# Designing an antibody Fv against a Moorena IraD/Gp25-like protein

The target, an IraD/Gp25-like domain-containing protein from Moorena (possibly just one domain): MQLVFSPNSEELSTAVQFLVQGSLQQWLGELIQVERVEVKSEDTKLRVTVQYVIRRNQQRQVTEFERGL

The starting Fv: VH: EVQLQQSGPELVKPGASVKISCKASGYTFTDYNMNWVKQSPEKSLEWIGEMFIGLELATYNQNFKAKATLTVDQSSSTAYMQLKSLTSEDSAVYYCARKLSSDDGDVDLFLDVWGTGTTVTVSS VL: DIQMTQSPASLSASVGATVTITCRTSENVHDALAWYQQRQGKSPQLLVYAASKLADGVPSRFSGSGSGTQYSLKINSLQSEDVARYYCQHGDVTKITFGGGTQLEIK

Predicted structure:
Amino acid sequence: MQLVFSPNSEELSTAVQFLVQGSLQQWLGELIQVERVEVKSEDTKLRVTVQYVIRRNQQRQVTEFERGL
Amino acid sequence: EVQLQQSGPELVKPGASVKISCKASGYTFTDYNMNWVKQSPEKSLEWIGEMFIGLELATYNQNFKAKATLTVDQSSSTAYMQLKSLTSEDSAVYYCARKLSSDDGDVDLFLDVWGTGTTVTVSS
Amino acid sequence: DIQMTQSPASLSASVGATVTITCRTSENVHDALAWYQQRQGKSPQLLVYAASKLADGVPSRFSGSGSGTQYSLKINSLQSEDVARYYCQHGDVTKITFGGGTQLEIK
Repeated sequence: MQLVFSPNSEELSTAVQFLVQGSLQQWLGELIQVERVEVKSEDTKLRVTVQYVIRRNQQRQVTEFERGL
Repeated sequence: EVQLQQSGPELVKPGASVKISCKASGYTFTDYNMNWVKQSPEKSLEWIGEMFIGLELATYNQNFKAKATLTVDQSSSTAYMQLKSLTSEDSAVYYCARKLSSDDGDVDLFLDVWGTGTTVTVSS
Repeated sequence: DIQMTQSPASLSASVGATVTITCRTSENVHDALAWYQQRQGKSPQLLVYAASKLADGVPSRFSGSGSGTQYSLKINSLQSEDVARYYCQHGDVTKITFGGGTQLEIK
């Protein structure tokens, strides 16, 4: 049992931002440097926007992810 | 032995939807990301999207954002792809594929285990 | 987006020959390039990753090389079981792109 709260809460969205940033940096840290994670809830899904630098070529990118609610 | 077993072939009519399953075994499901790839009858390969299993976050090739939806059931070690509004151009073999993982960061960009493939045929 | 140009589209060679398949990329991919083999009726299998590293269980007659925008897969001492379609692939963290493929036949 991890989270029982609705991801639509602003306080939960802030907590999810830090969790996702930490998890992505741990999961992908040898490939990217995470710079920013922004989380927005939209009706039936969670939209996660990640700004990062790819270590291999030093390119900064922004990628959008989705999660169903 | 690491295996990705996909659901069987689908024969469907235009406008329908299909949901393809990919059941993983032989490894810790949440430690790897799952990718989906389309192989056309002309044998071209197109990347559809990636599911970050542990986070249940998906990202998509822009060309497939309106077509595909990726989901996962961690308790059954199964990834899913739903394709909607099917047309004859969606007739293809669809693969799930796991990313290669190691301490060497180079290897996280490549697909080391591929599923058995699911043939989708859209006909009138 | 990175464009991948794989050549030749098909080739035919005798058992024992050495063949080379090439993959050109529209920009430097910094060795983020893999090669796959797909035998007829089977799923693709990883042969080479990171431009030159052999995947586990791949015979040493296969080798990858190249850098920058040009990469090659070389098959020495071609065997009949090497009849397959071969693909190059580039990946960054969140996007994967494939070459058009090369069909290899035995003549």

The site combines a helical face, from Leu19 to Leu31, with strand residues Ile32, Tyr52 and Thr63 through Arg67, plus loop residues Arg56 and Asn57. Initially, CDR-H2 spans helix and strand, while the light chain sits near Tyr52 and the loop.

H: and L: mark the antibody's heavy and light chains, each numbered sequentially; unprefixed residues are the target's. All structures and binding changes here are computed, and none has been measured. Each candidate is compared with the parent sequence, the best design so far.

## Candidate 1

With lysine in place of H:Phe52 and tyrosine in place of H:Asp108, predicted binding is greatly reduced. The parent's phenylalanine rests on Leu24, Leu28 and Phe65, and its aspartate touches Leu31. The candidate has no reliable pose, so blaming a charge in that greasy patch is only an inference.

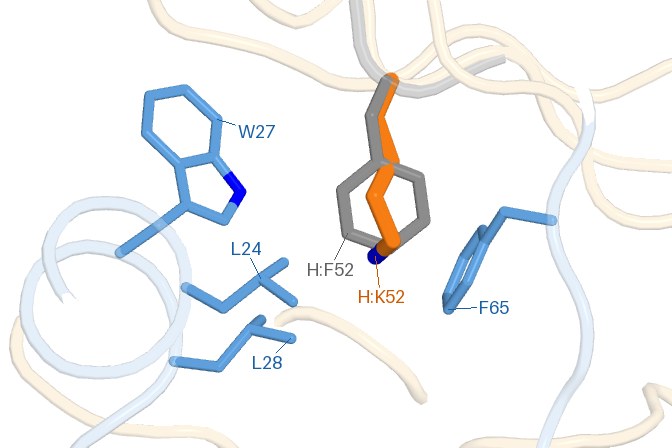
Lysine in place of H:Phe52, overlaid on the parent's pose near Leu24, Leu28 and Phe65, with the old side chain gray, the new orange and the target blue. Each close-up shows one of several predicted models, with close polar atoms joined by dashes; only those that persist from model to model count as bonds in the text.

## Candidate 2

Valine in place of H:Leu57, tryptophan in place of H:Ala58, threonine in place of L:Asp92 and valine in place of L:Thr94 make predicted binding much weaker. The shorter H:Val57 keeps Phe65 but loses Val20 and Val48. L:Val94, lacking a hydroxyl, gives up hydrogen bonds to Tyr52 and Thr63. Either loss could matter; the other two positions keep their contacts.

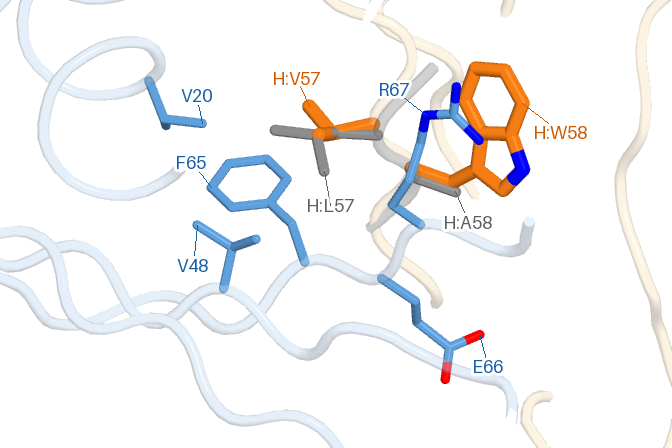
Valine in place of H:Leu57 and tryptophan in place of H:Ala58, with Val20, Val48, Phe65 and Glu66.

## Candidate 3

Predicted affinity decreases sharply with phenylalanine in place of H:Asn33, arginine in place of H:Leu109 and serine in place of L:Thr94. The serine only grazes its former hydrogen-bond partners, and neither heavy-chain replacement finds a firm contact. H:Phe52 also comes off its hydrophobic patch, suggesting a wider disturbance.

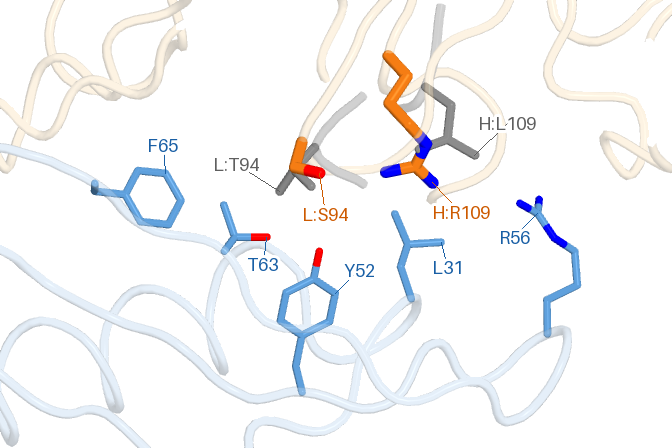
Serine in place of L:Thr94 and arginine in place of H:Leu109, with Leu31, Tyr52, Arg56 and Thr63.

## Candidate 4

This candidate has phenylalanine in place of H:Leu57, proline in place of H:Asp106 and serine in place of L:Thr94, and predicted binding is far weaker. The ring adds Leu3 and Arg67 to the leucine's partners, so more contact is no guarantee. The serine bonds to Tyr52 but not Thr63, and the proline, barely engaged, may constrain CDR-H3.

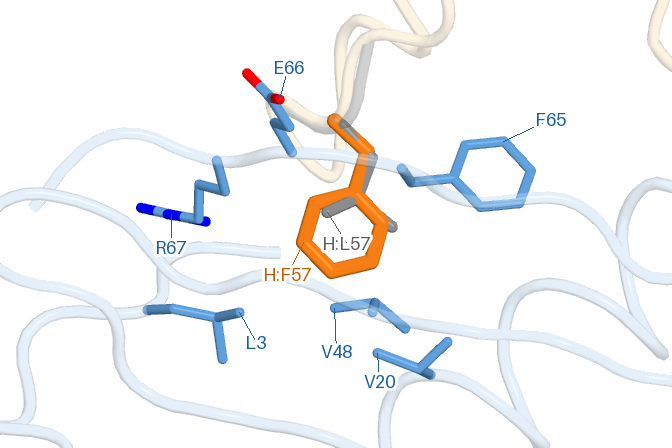
Phenylalanine in place of H:Leu57, with Leu3, Val20, Val48, Phe65 and Arg67.

## Candidate 5

Isoleucine in place of L:Val29 and tyrosine in place of L:His30 leave predicted binding essentially unchanged. Tyrosine lies against Arg56 and Asn57 as histidine does, while position 29 still only brushes Arg56. The parent sequence stays.

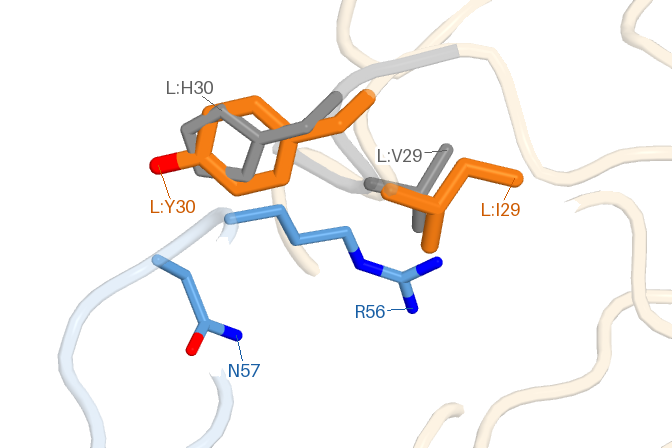
Tyrosine in place of L:His30 and isoleucine in place of L:Val29, beside Arg56 and Asn57.

## Candidate 6

With isoleucine in place of both H:Leu55 and H:Leu57, and serine in place of H:Ala58, predicted binding is improved. Position 55 shifts along the helix, trading Leu24 for Leu19 and Val20. Position 57 trades Val48 for Arg67, and position 58 keeps its backbone pairing with Glu66, which now also hydrogen-bonds to H:Tyr60. Beta-branched side chains may seat this loop better, though no mutation is isolated. All three carry forward.

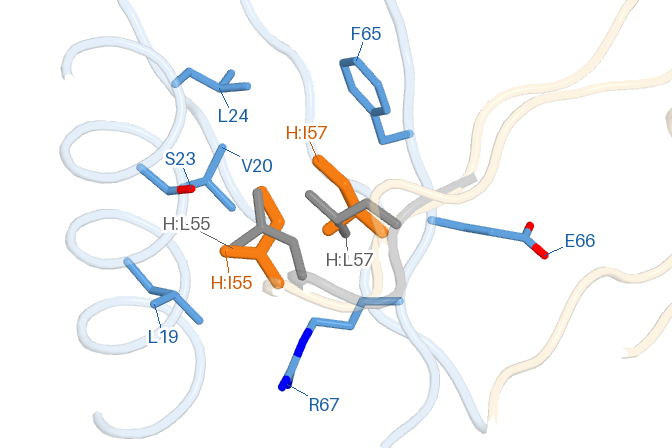
Isoleucine in place of H:Leu55 and H:Leu57, with Leu19, Val20, Ser23, Phe65 and Arg67.

## Candidate 7

Arginine in place of H:Phe52, lysine in place of L:Val29 and glycine in place of L:Val93 greatly reduce predicted binding. No dependable pose emerges. Position 52 again becomes charged where it faced Leu24 and Phe65, and glycine removes the side chain covering Leu31 and Ile32. Both plausibly cost hydrophobic packing.

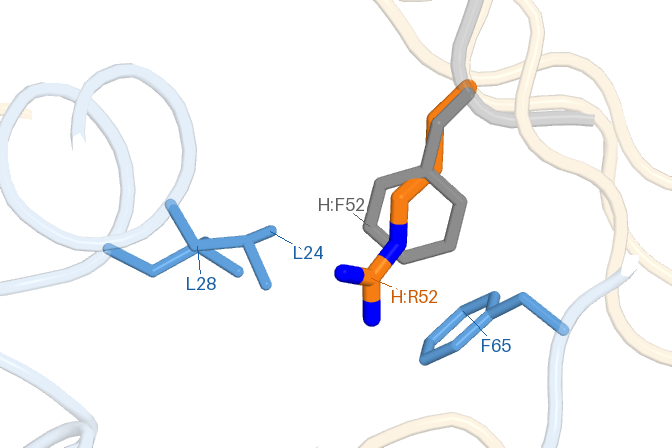
Arginine in place of H:Phe52, overlaid on the parent's pose near Leu24, Leu28 and Phe65.

## Candidate 8

Predicted binding is much weaker with isoleucine in place of H:Thr30, tyrosine in place of H:Asp31, glutamine in place of H:Glu56 and leucine in place of L:Asp92. The heavy-chain positions are marginal before and after, and position 92 still meets Ile54. Elsewhere, the L:Thr94 bond to Thr63 goes and an H:Asp108 salt bridge to Arg56 appears. These contacts do not explain so large a drop.

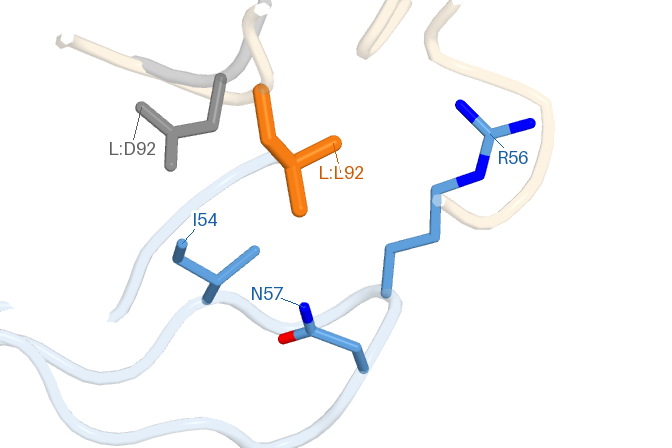
Leucine in place of L:Asp92, with Ile54, Arg56 and Asn57.

## Candidate 9

Here tyrosine in place of H:Glu56, leucine in place of H:Ile57, and isoleucine in place of both H:Thr59 and L:Thr94 sharply decrease predicted affinity. Tyrosine settles against Arg67 and leucine keeps the same partners. Losing the threonine hydroxyls seems the likelier problem: position 59 no longer bonds to the Glu64 backbone, nor position 94 to Tyr52 and Thr63.

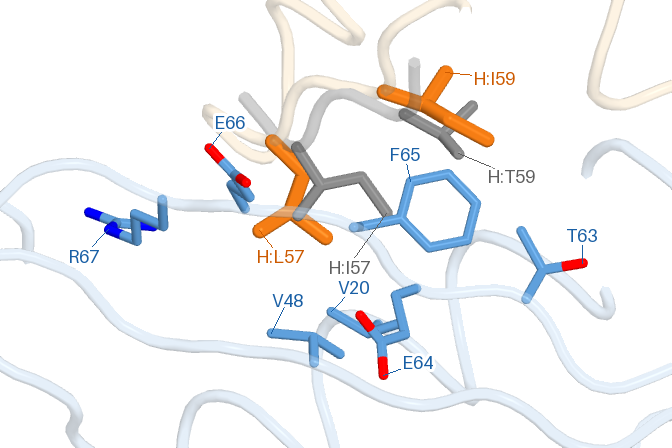
Leucine in place of H:Ile57 and isoleucine in place of H:Thr59, with Val20, Glu64, Phe65 and Arg67.

## Candidate 10

Predicted binding is about the same with valine in place of H:Ser101, glycine in place of H:Ser102 and isoleucine in place of L:Val29. Neither serine has a steady contact, whereas valine reaches Trp27 and glycine skims Trp27 and Leu28. The added packing brings no clear benefit, and the parent sequence stands.

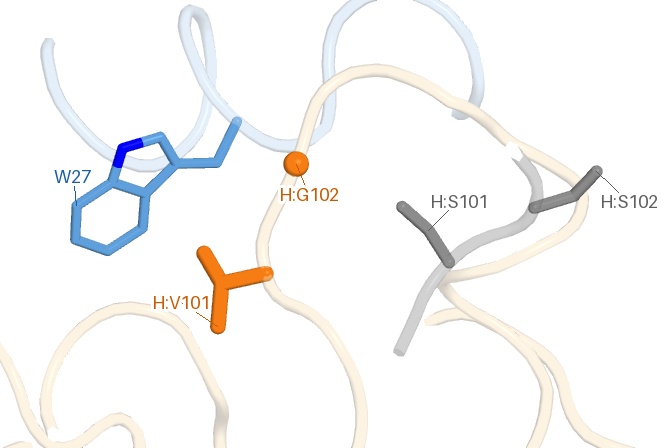
Valine in place of H:Ser101 and glycine in place of H:Ser102 near Trp27, with the old binder overlaid on the new pose.

## Candidate 11

With glutamine in place of H:Ile55 and methionine in place of H:Thr59, predicted affinity decreases steeply. Glutamine gains a hydrogen bond to Gln26 but lets go of Val20. Methionine stays on Phe65 but cannot supply the hydroxyl bond to the Glu64 backbone. The new polar contact apparently fails to repay these losses.

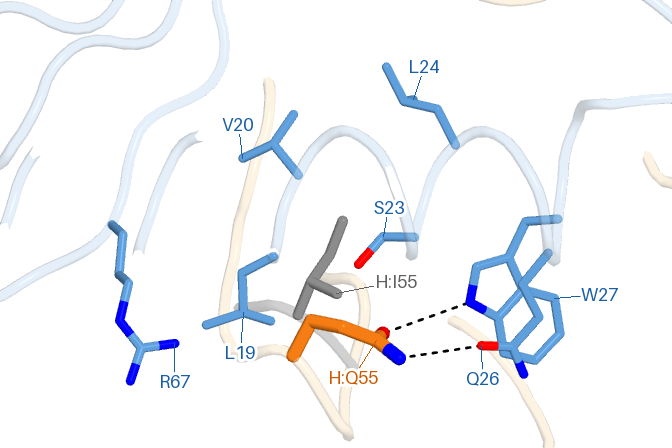
Glutamine in place of H:Ile55, with Leu19, Val20, Ser23 and Gln26.

## Candidate 12

Tryptophan in place of H:Ser101, lysine in place of H:Asp106, glutamine in place of L:His30 and arginine in place of L:Thr94 give weaker predicted binding. Tryptophan reaches Leu31, lysine finds no steady partner, and glutamine drops Asn57 while making a backbone hydrogen bond with Arg56. The long arginine abandons Tyr52, Thr63 and Phe65 for Gln61, a plausible source of the decline.

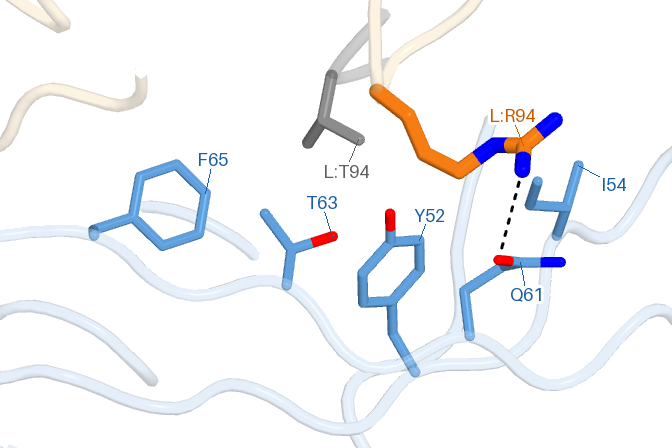
Arginine in place of L:Thr94, with Tyr52, Gln61, Thr63 and Phe65.

## Candidate 13

Predicted affinity increases with valine in place of H:Ser101 and tyrosine in place of L:His30. Valine meets Trp27, as H:Phe52 and H:Ile55 now do too, while tyrosine keeps Arg56 but not Asn57. Enclosing the indole may explain the gain. Each mutation appeared earlier in a neutral candidate, so context seems to matter. Both join the parent sequence.

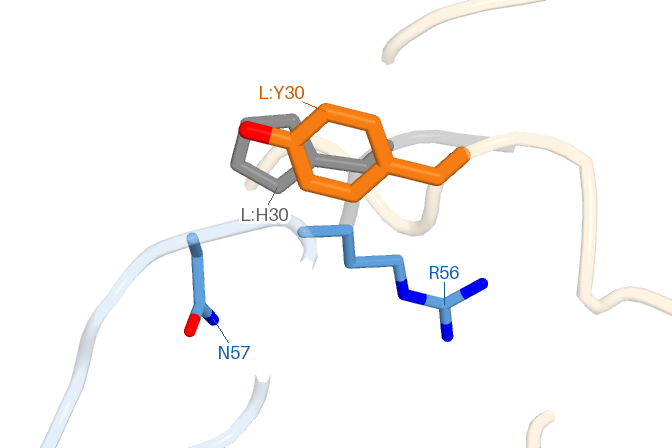
Tyrosine in place of L:His30, beside Arg56 and Asn57.

## Candidate 14

With valine in place of H:Ile55, aspartate in place of H:Gly105, glycine in place of H:Leu109 and glutamate in place of L:Thr94, predicted binding is strongly reduced. Valine retains Leu19 but seems too short for Val20, Ser23 and Trp27. Glutamate loses the Tyr52 hydrogen bond, and the CDR-H3 positions remain peripheral.

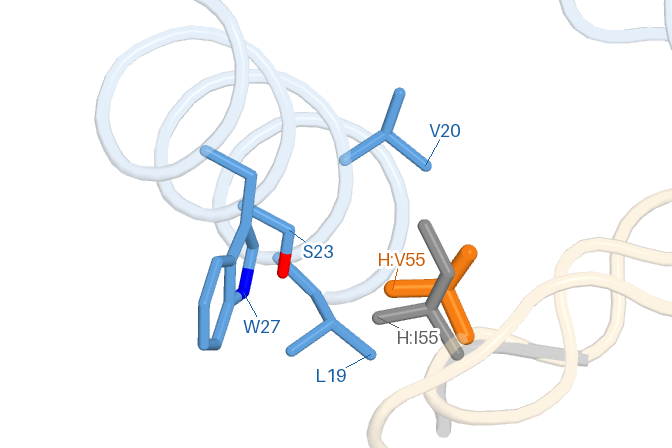
Valine in place of H:Ile55, with Leu19, Val20, Ser23 and Trp27.

## Candidate 15

Lysine in place of H:Asp31, alanine in place of H:Gly54, glycine in place of H:Ser102 and aspartate in place of L:Ala32 make predicted binding stronger. Alanine's methyl adds packing on Trp27, and aspartate turns a glancing contact with Arg56 into a salt bridge. These are the likeliest contributors, since positions 31 and 102 remain largely unengaged. All four are kept.

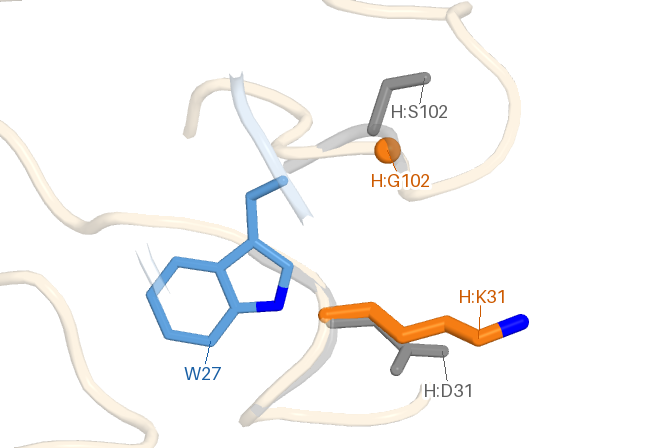
Glycine in place of H:Ser102 and lysine in place of H:Asp31, with Trp27.

## What the predictions favor

The best design is candidate 15, which includes the mutations from candidates 6 and 13. Its predicted binding is much stronger than the starting Fv's, and its interface is modelled with confidence.

Final sequence: VH: EVQLQQSGPELVKPGASVKISCKASGYTFTKYNMNWVKQSPEKSLEWIGEMFIAIEISTYNQNFKAKATLTVDQSSSTAYMQLKSLTSEDSAVYYCARKLVGDDGDVDLFLDVWGTGTTVTVSS VL: DIQMTQSPASLSASVGATVTITCRTSENVYDDLAWYQQRQGKSPQLLVYAASKLADGVPSRFSGSGSGTQYSLKINSLQSEDVARYYCQHGDVTKITFGGGTQLEIK

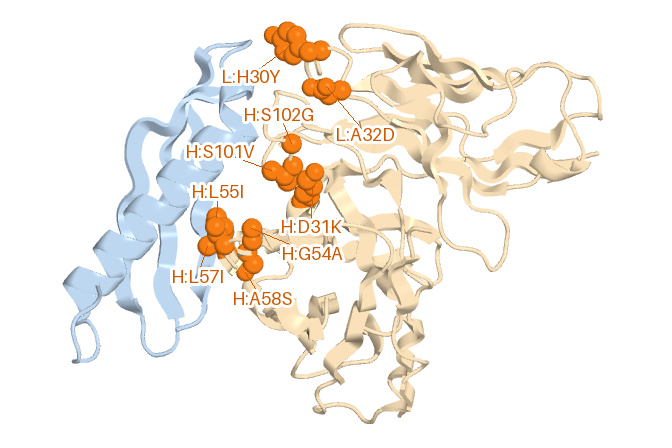
The final complex, with the target pale blue, the binder pale orange and side chains differing from the start as orange spheres.

On the helical face, the predictions favor hydrophobic cover: phenylalanine at H:52, isoleucine at H:55 and H:57, and small nonpolar side chains at H:54 and H:101 against Trp27. H:Val107 and L:Val93 extend that cover over Leu28 and Leu31.

Along the strands, they favor precise polar contacts. H:Thr59 bonds to the Glu64 backbone, H:Lys65 pairs with its carboxylate, H:Ser58 and H:Tyr60 hold Glu66, and L:Thr94 bonds to Tyr52. At the loop, Arg56 suits an aromatic ring at L:30 and an acid at L:32.

They disfavor positive charge at H:52, shrinking H:55 or H:57 to valine, and replacing H:Thr59 or L:Thr94. Every candidate doing so has weaker predicted binding, although each carries other mutations too, so individual blame remains an inference.